# A nanobody against a SnoaL-like domain-containing protein

The target is a SnoaL-like domain-containing protein from Rhodothermales: MPYRPDIETTLARFADAWNTDDPDRRWSLVHSCAAGEVTYLGPASPRPVEGQAALAAFLGLPDDEPSDEPPHVEIGPIDLLHDWVRAAWRRTAGEEARTGLLVARVDREHRLVEILHFVD

The starting nanobody, numbered sequentially rather than by an antibody scheme: QVQLVESGGGLVQAGGSLRLSCAASGFIDNLVFLAWYRQAPGKEREWVAAIYALLGITKYADSVKGRFTISRDNAKNTVYLQMNSLKPEDTAVYYCYVLTDERYWGQGTQVTVSA

Backbone model:
């Protein structure tokens, strides 16, 4: 059964994985918050991202536009519906901000299994 | 299992060129990501260049765009970093990184660029 503090922890780790510049830390964070056969679908990827290693590499992709300030991702607040979560997503870099929505399914260990990422 | 050995570092004058190599000693299966990182004395390790094998794309840090080229030779299990127009600020230990279902780091090779 999903439990809100555990899901919030999972999504916090997922945001941290986006935000770190350390590939070892990113790998560890993705392994802690996502299932082994996780899938991610989003507008920046022409194909589904499948598996923890591919997800870790994908989250590390740099923006095409240069920025003086490092980007920062925040995830939340969340809404729960059984084993599905809906969460607000924001990415800021300097004065630029992008928003979106994450819709994800979690397993019994509260790990991300399926991630749908809509960007406004 | 897989060991990465970097080579090709050394001392070079500003404006010069070096080619770094990273040879894998074992069979690489399910390759996801190849990269070069560097670390200057007293600074944090920073990303330099990468090949995102599953996405078929190549990316460079802004500080090296147009000067450095990452490439690979799959038949030889080797990754390269061609470094042109070198500057003193490129002085660092350069590390090769390979990601499959596991993470692999090389031991590093020193690049020193004198003014």
């Amino acid at each position: 059964m999903p439990y809100r503090p555990d899901i919030e922890t999972t999504l916090a780790r997922f945001a941290d994985a986006w935000n770190t510049d350390d590939p070892d830390r990113r790998w560890s964070l993705v392994h802690s918050c996502a299932a082994g056969e996780v899938t991610y679908l989003g507008p920046a990827s022409p194909r589904p991202v499948e598996g923890q290693a591919a997800l870790a590499a994908f989250l590390g992709l740099p923006d095409d536009e240069p920025s003086d300030e490092p980007p920062h991702v925040e995830i939340g607040p969340i809404d729960l519906l059984h084993d599905w979560v809906r969460a607000a997503w924001r990415r800021t870099a300097g004065e630029e901000a992008r928003t979106g929505l994450l819709v994800a399914r979690v397993d019994r260990e509260h790990r991300l299994v399926e991630i749908l990422h809509f960007v406004d | 299992q897989v060991q990465l050995v970097e080579s090709g570092g050394g001392l070079v004058q500003a404006g010069g060129s070096l080619r770094l190599s990273c040879a894998a000693s074992g069979f690489i299966d399910n390759l996801v990501f190849l990269a070069w990182y560097r670390q200057a004395p007293g600074k944090e390790r920073e990303w330099v260049a990468a090949i995102y094998a599953l996405l078929g794309i190549t990316k460079y840090a802004d500080s090296v765009k147009g000067r450095f080229t990452i490439s690979r030779d799959n038949a030889k299990n080797t990754v390269y970093l061609q470094m042109n127009s070198l500057k003193p600020e490129d002085t660092a230990v350069y590390y090769c990184y390979v990601l499959t279902d596991e993470r692999y780091w090389g031991q590093g090779t020193q690049v020193t660029v004198s003014a």

Every structure and binding effect we discuss is a computed prediction, and none has been measured.

## CDR3 and the target's P23–W27 helix

We begin with Y97V/T100I in CDR3. In the starting nanobody, our reference, Y97 rests against target P23, while T100 only grazes target A53. This pair appears to impair binding severely in the model. No reliable pose emerges, so we keep the reference. Valine may be too short to reach P23, though we cannot separate the two substitutions.

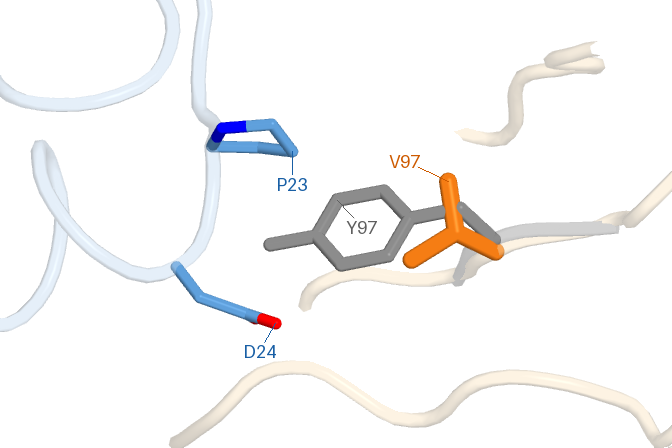
Y97V, overlaid on the earlier pose near target P23 and D24, with the old side chain gray, the new one orange and target residues blue. Dashes in these pictures mark polar contacts in a single prediction; a bond that most other predictions lack is treated as absent in the text.

Next comes R103P, replacing an arginine that lies against target D24 and W27 and forms a salt bridge with D24. The change increases predicted affinity, and this design becomes the reference. Proline keeps only the W27 contact, and the pose shifts. Binder F33 moves from target A57 to P23, binder Y37 trades P23 for hydrogen bonds to D22 and the D24 backbone, and binder W47 leaves target P62. A compact, rigid ring against tryptophan may be worth more here than the salt bridge.

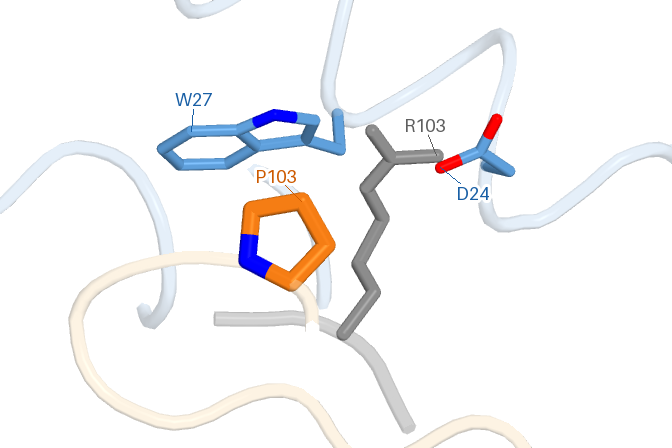
R103P beside target D24 and W27.

In this pose, binder Y97 touches and hydrogen-bonds to target D24. When Y97R is applied, binding should weaken sharply. The model finds no convincing arrangement, although arginine could in principle pair with D24. An opposite charge seems a poor replacement for the tyrosine ring.

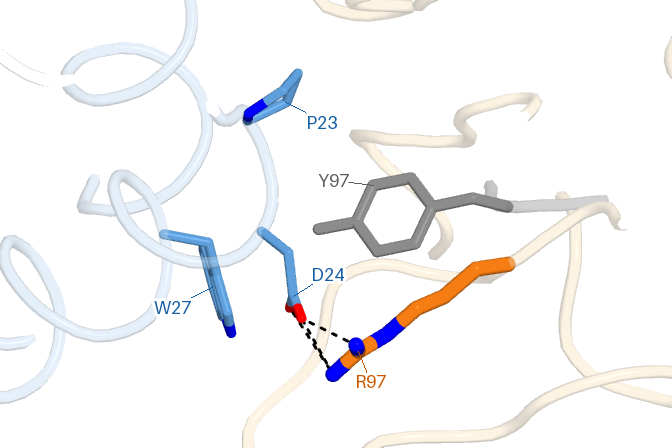
Y97R with target P23, D24 and W27.

Now take F33M/P103Y, where F33 in CDR1 contacts target P23 and P103 contacts target W27. Following these substitutions, the nanobody is predicted to bind far more weakly. Its placement becomes uncertain. Methionine gives up a flat ring and tyrosine adds bulk beside W27, and either could be responsible.

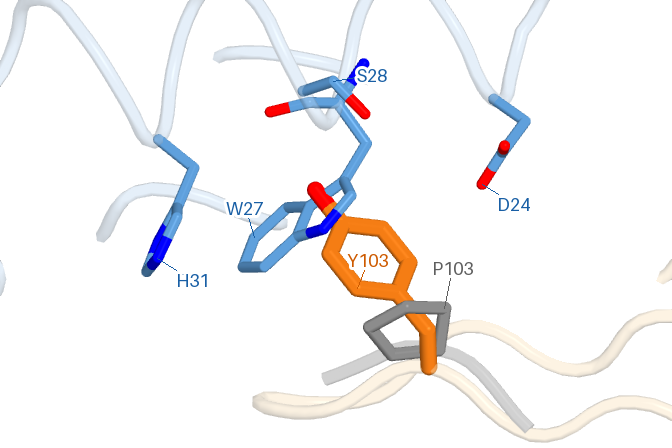
P103Y, overlaid on the earlier pose near target D24, W27, S28 and H31.

## CDR2 and the surface around target A57 and L61

Y52T/D101I takes us into CDR2. Binder Y52 covers target A57, G60 and L61 and hydrogen-bonds to the G60 backbone, whereas D101 in CDR3 just brushes target W27 and A53. If the binder takes on both substitutions, its engagement will likely be greatly impaired. No dependable complex is modeled. Threonine probably cannot span the same surface, but D101I may also contribute.

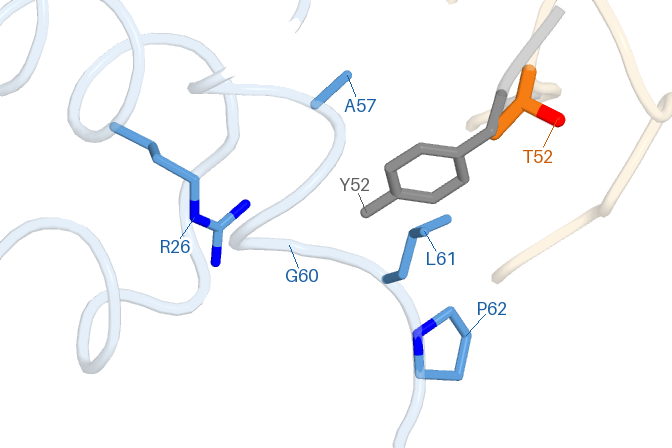
Y52T, overlaid on the earlier pose near target A57, G60 and L61.

Y52L/L55I replaces that same tyrosine along with binder L55, which leans on target L61. In the model, this appears to impair binding heavily. There is no trustworthy pose to inspect. Both new residues are hydrophobic, so greasiness alone seems insufficient, and shape or the lost hydrogen bond may matter.

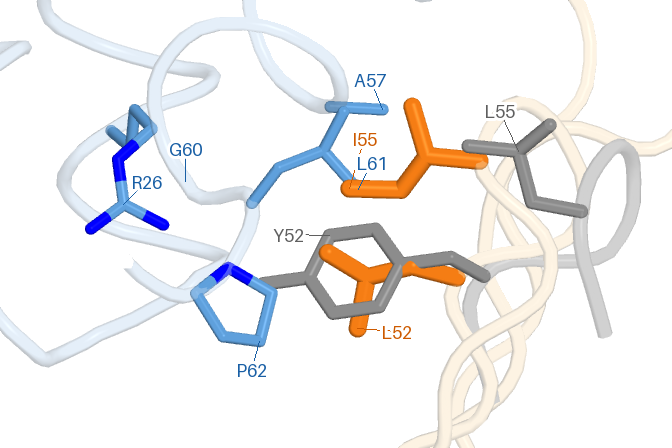
Y52L/L55I, overlaid on the earlier pose near target A57, G60 and L61.

Y52H puts a smaller ring in place of the tyrosine spanning target A57, G60 and L61. This change does not appreciably alter predicted affinity, and the R103P design remains the reference. Histidine touches only L61. Binder K59 picks up a hydrogen bond to the G60 backbone, while binder W47 loses one to the backbone of target D21. The lysine may partly compensate for the missing tyrosine.

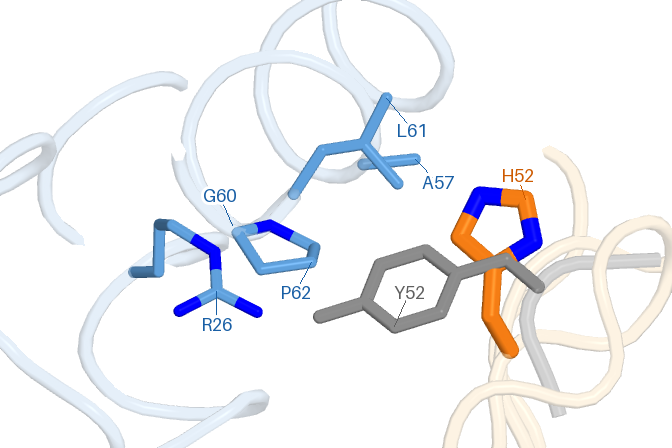
Y52H with target A57, G60 and L61.

Consider F33Y/L54P. Binder F33 sits against target P23, and binder L54 has no lasting contact. When this pair is applied, binding should strengthen, and we carry both substitutions forward in a new reference.

The pose shifts again. Y33 lies on target A57, and the backbone of P54 hydrogen-bonds to target R47. Binder V32 gains target A54, while binder Y37 and W47 return to target P23 and P62, giving up their hydrogen bonds around D21 to D24. Proline may hold CDR2 in a useful shape, but neither substitution is tested alone.

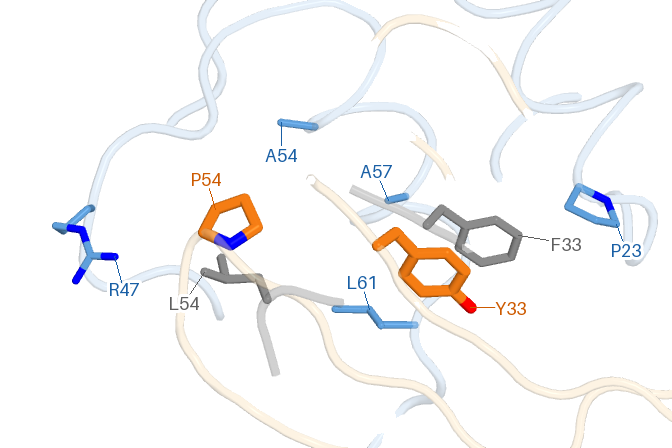
F33Y/L54P with target P23, R47, A54, A57 and L61.

## CDR2 and the patch from target P46 to P62

Binder Y52 now nestles among target A54, A57, F58 and L61, with a hydrogen bond to the A54 backbone. Following Y52M, the nanobody is predicted to bind more weakly. Methionine retains A54, A57 and F58 but loses L61 and the hydrogen bond. Binder I57 reaches L61 instead, binder L55 leaves target P46, and binder E44 approaches the like-charged target D21. A flexible chain seems to fill this site less well than a polar ring.

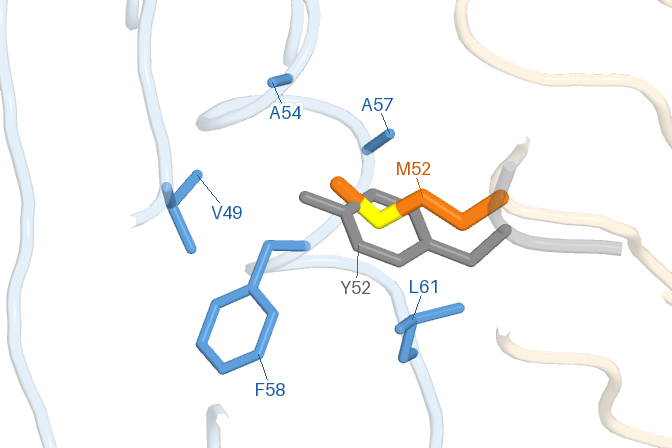
Y52M with target A54, A57, F58 and L61.

In L55M/K59L, the original binder L55 touches target P46, while binder K59 rests on target P62 and forms a salt bridge with D64. If the binder takes on this pair, its engagement will likely be preserved, and the reference stays. M55 spreads over target S45, P46 and F58, and L59 contacts L61 and P62. The added packing may offset the loss of the salt bridge and of binder Y52's packing against target A54.

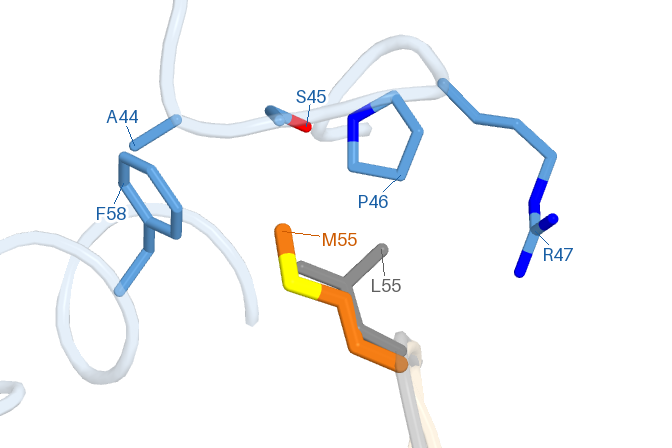
L55M with target S45, P46 and F58.

Y52R places a long, charged side chain where tyrosine meets target A54, A57, F58 and L61. Modeled on its own, it appears to impair binding drastically. The prediction settles on no clear pose. Arginine can donate hydrogen bonds, but burying its charge in this nonpolar patch is probably costly.

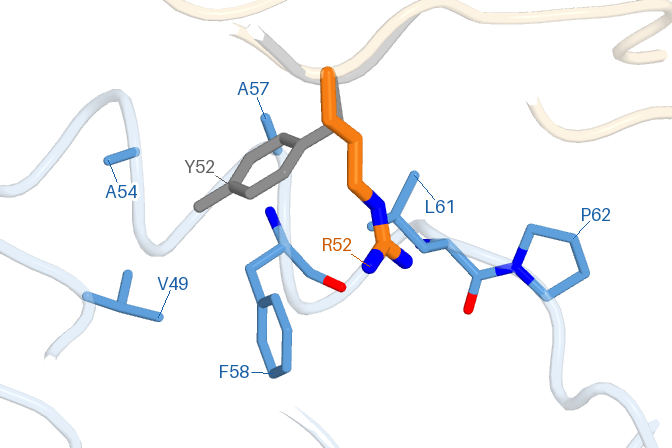
Y52R, overlaid on the earlier pose near target A54, A57, F58 and L61.

Y52P/L55E alters both that tyrosine and the leucine lying on target P46. The change greatly decreases predicted affinity. We get no credible placement. Proline lacks the tyrosine's reach and hydrogen-bond donor, and glutamate brings charge to a nonpolar contact, so both are plausible causes.

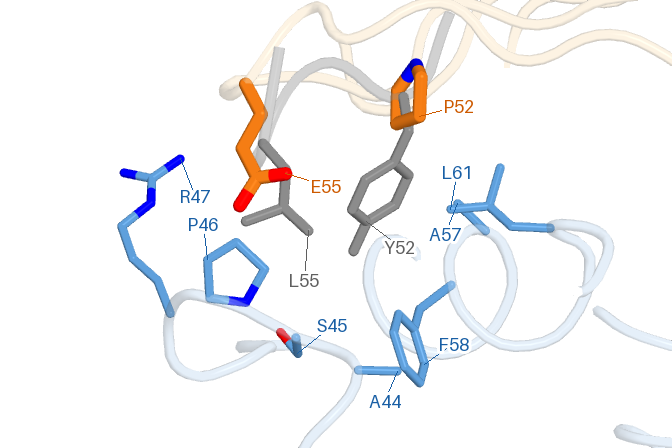
Y52P/L55E with target P46, R47, A57, F58 and L61.

Y52S/D101E pairs the same tyrosine position with binder D101, whose backbone now hydrogen-bonds to target W27. When these substitutions are applied, binding should weaken a great deal. The complex cannot be modeled with confidence. Serine offers a hydroxyl without the ring, probably leaving the patch uncovered, although the longer glutamate may share the blame.

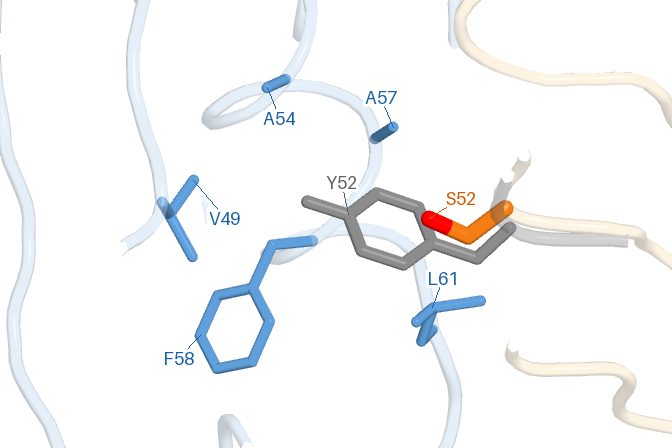
Y52S with target A54, A57, F58 and L61.

Then we have Y52H/G56D. Binder Y52 still holds target A54, A57, F58 and L61, and binder G56 makes no consistent contact. Following this pair, the nanobody is predicted to bind more strongly, and the design becomes our reference.

H52 keeps all four contacts and the hydrogen bond to the A54 backbone. D56 only skims target R47, but binder L55 moves from P46 onto R47, adding a backbone hydrogen bond. Binder E44 also comes near target D21, a potential repulsion. Aspartate may help by settling the loop beside the positive arginine. Still, Y52H was neutral alone only in a different pose, so we cannot assign the gain to G56D.

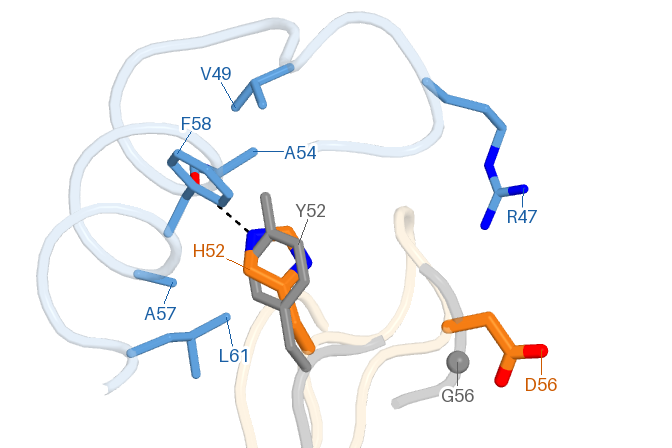
Y52H/G56D with target R47, A54, A57, F58 and L61.

## CDR1, CDR3 and the target's two helices

Y33K/P54L replaces the binder tyrosine lying on target A57 and restores leucine where proline lightly touches target R47. If the binder takes on both, its engagement will likely be severely impaired. No well-defined pose is found. Lysine may suit the small nonpolar A57 poorly, or CDR2 may miss the proline's rigidity.

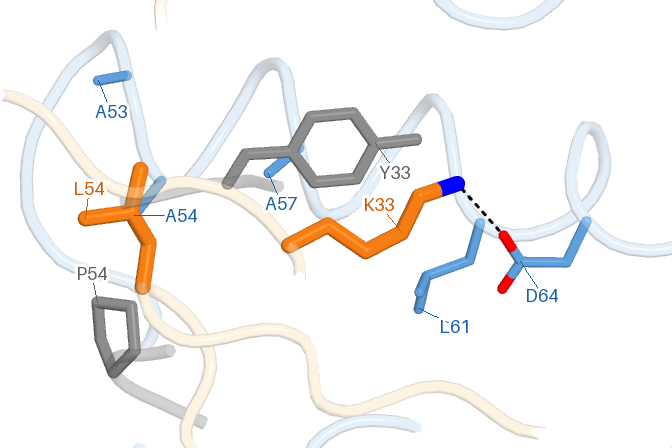
Y33K/P54L with target A53, A54, A57 and L61.

V32H changes a CDR1 valine that fits against target A53 and A54. In the model, it appears to impair binding. Histidine touches the same alanines, and binder E44 even moves away from target D21, so the contacts do not explain the decline. Perhaps a larger, more polar residue fits this surface less comfortably.

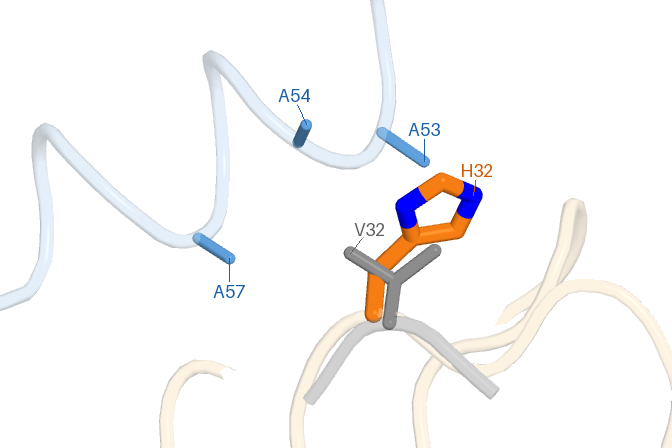
V32H with target A53, A54 and A57.

With Y97D/D101W, we replace binder Y97, which lies on target P23, and binder D101, whose backbone bonds to target W27. The change sharply decreases predicted affinity. The model offers no reliable complex. Aspartate removes the ring and puts negative charge near an acidic stretch of the target, while tryptophan may crowd W27, and we cannot tell their effects apart.

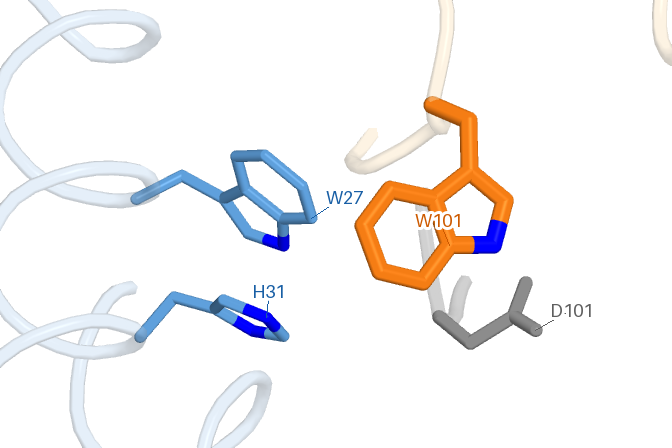
D101W, overlaid on the earlier pose near target W27 and H31.

## The interface as a whole

The best design carries F33Y/Y52H/L54P/G56D/R103P. It is predicted to bind far better than the starting nanobody, with a confidently modeled interface.

Its sequence is: QVQLVESGGGLVQAGGSLRLSCAASGFIDNLVYLAWYRQAPGKEREWVAAIHAPLDITKYADSVKGRFTISRDNAKNTVYLQMNSLKPEDTAVYYCYVLTDEPYWGQGTQVTVSA

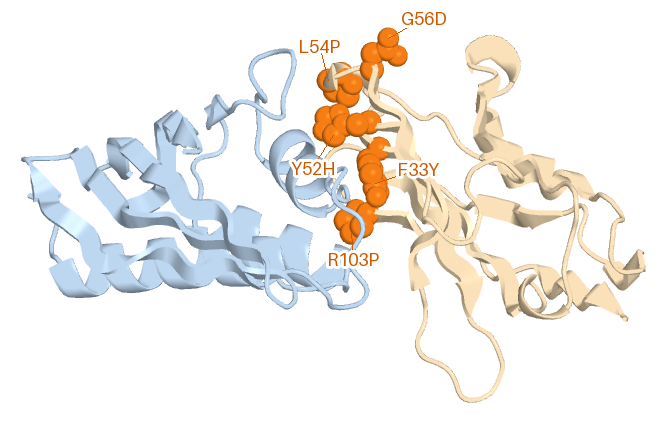
The final complex, with the target pale blue, the binder pale orange and side chains that differ from the start as orange spheres.

So what does this target want? At its A54, A57, F58 and L61 patch, the predictions favor an aromatic ring that can donate a hydrogen bond, meaning histidine or tyrosine at binder position 52. Methionine and especially arginine do worse, as does every pair placing threonine, leucine, proline or serine there. Alongside, they favor a small nonpolar V32 against target A53 and A54, and retain Y33 on A57.

At the target's P23–W27 helix, the predictions favor rings again, with binder Y97 on P23 and the compact P103 on W27. Every design replacing Y97 fares much worse. Binder L99 and the D101 backbone also meet W27, while framework Y37 and W105 help cover P23. W105 hydrogen-bonds to target D24, and binder R45 pairs with target D22.

Around target R47, the favored CDR2 has P54, a hydrophobic residue at 55 and D56, though their separate contributions remain unresolved. Binder W47 and K59 cover target P62, and the lysine's salt bridge to D64 seems dispensable when packing is added nearby. Overall, the predictions favor keeping well-fitted rings and backbone hydrogen bonds, and avoiding charge at binder positions 52 and 97 or extra bulk at 32.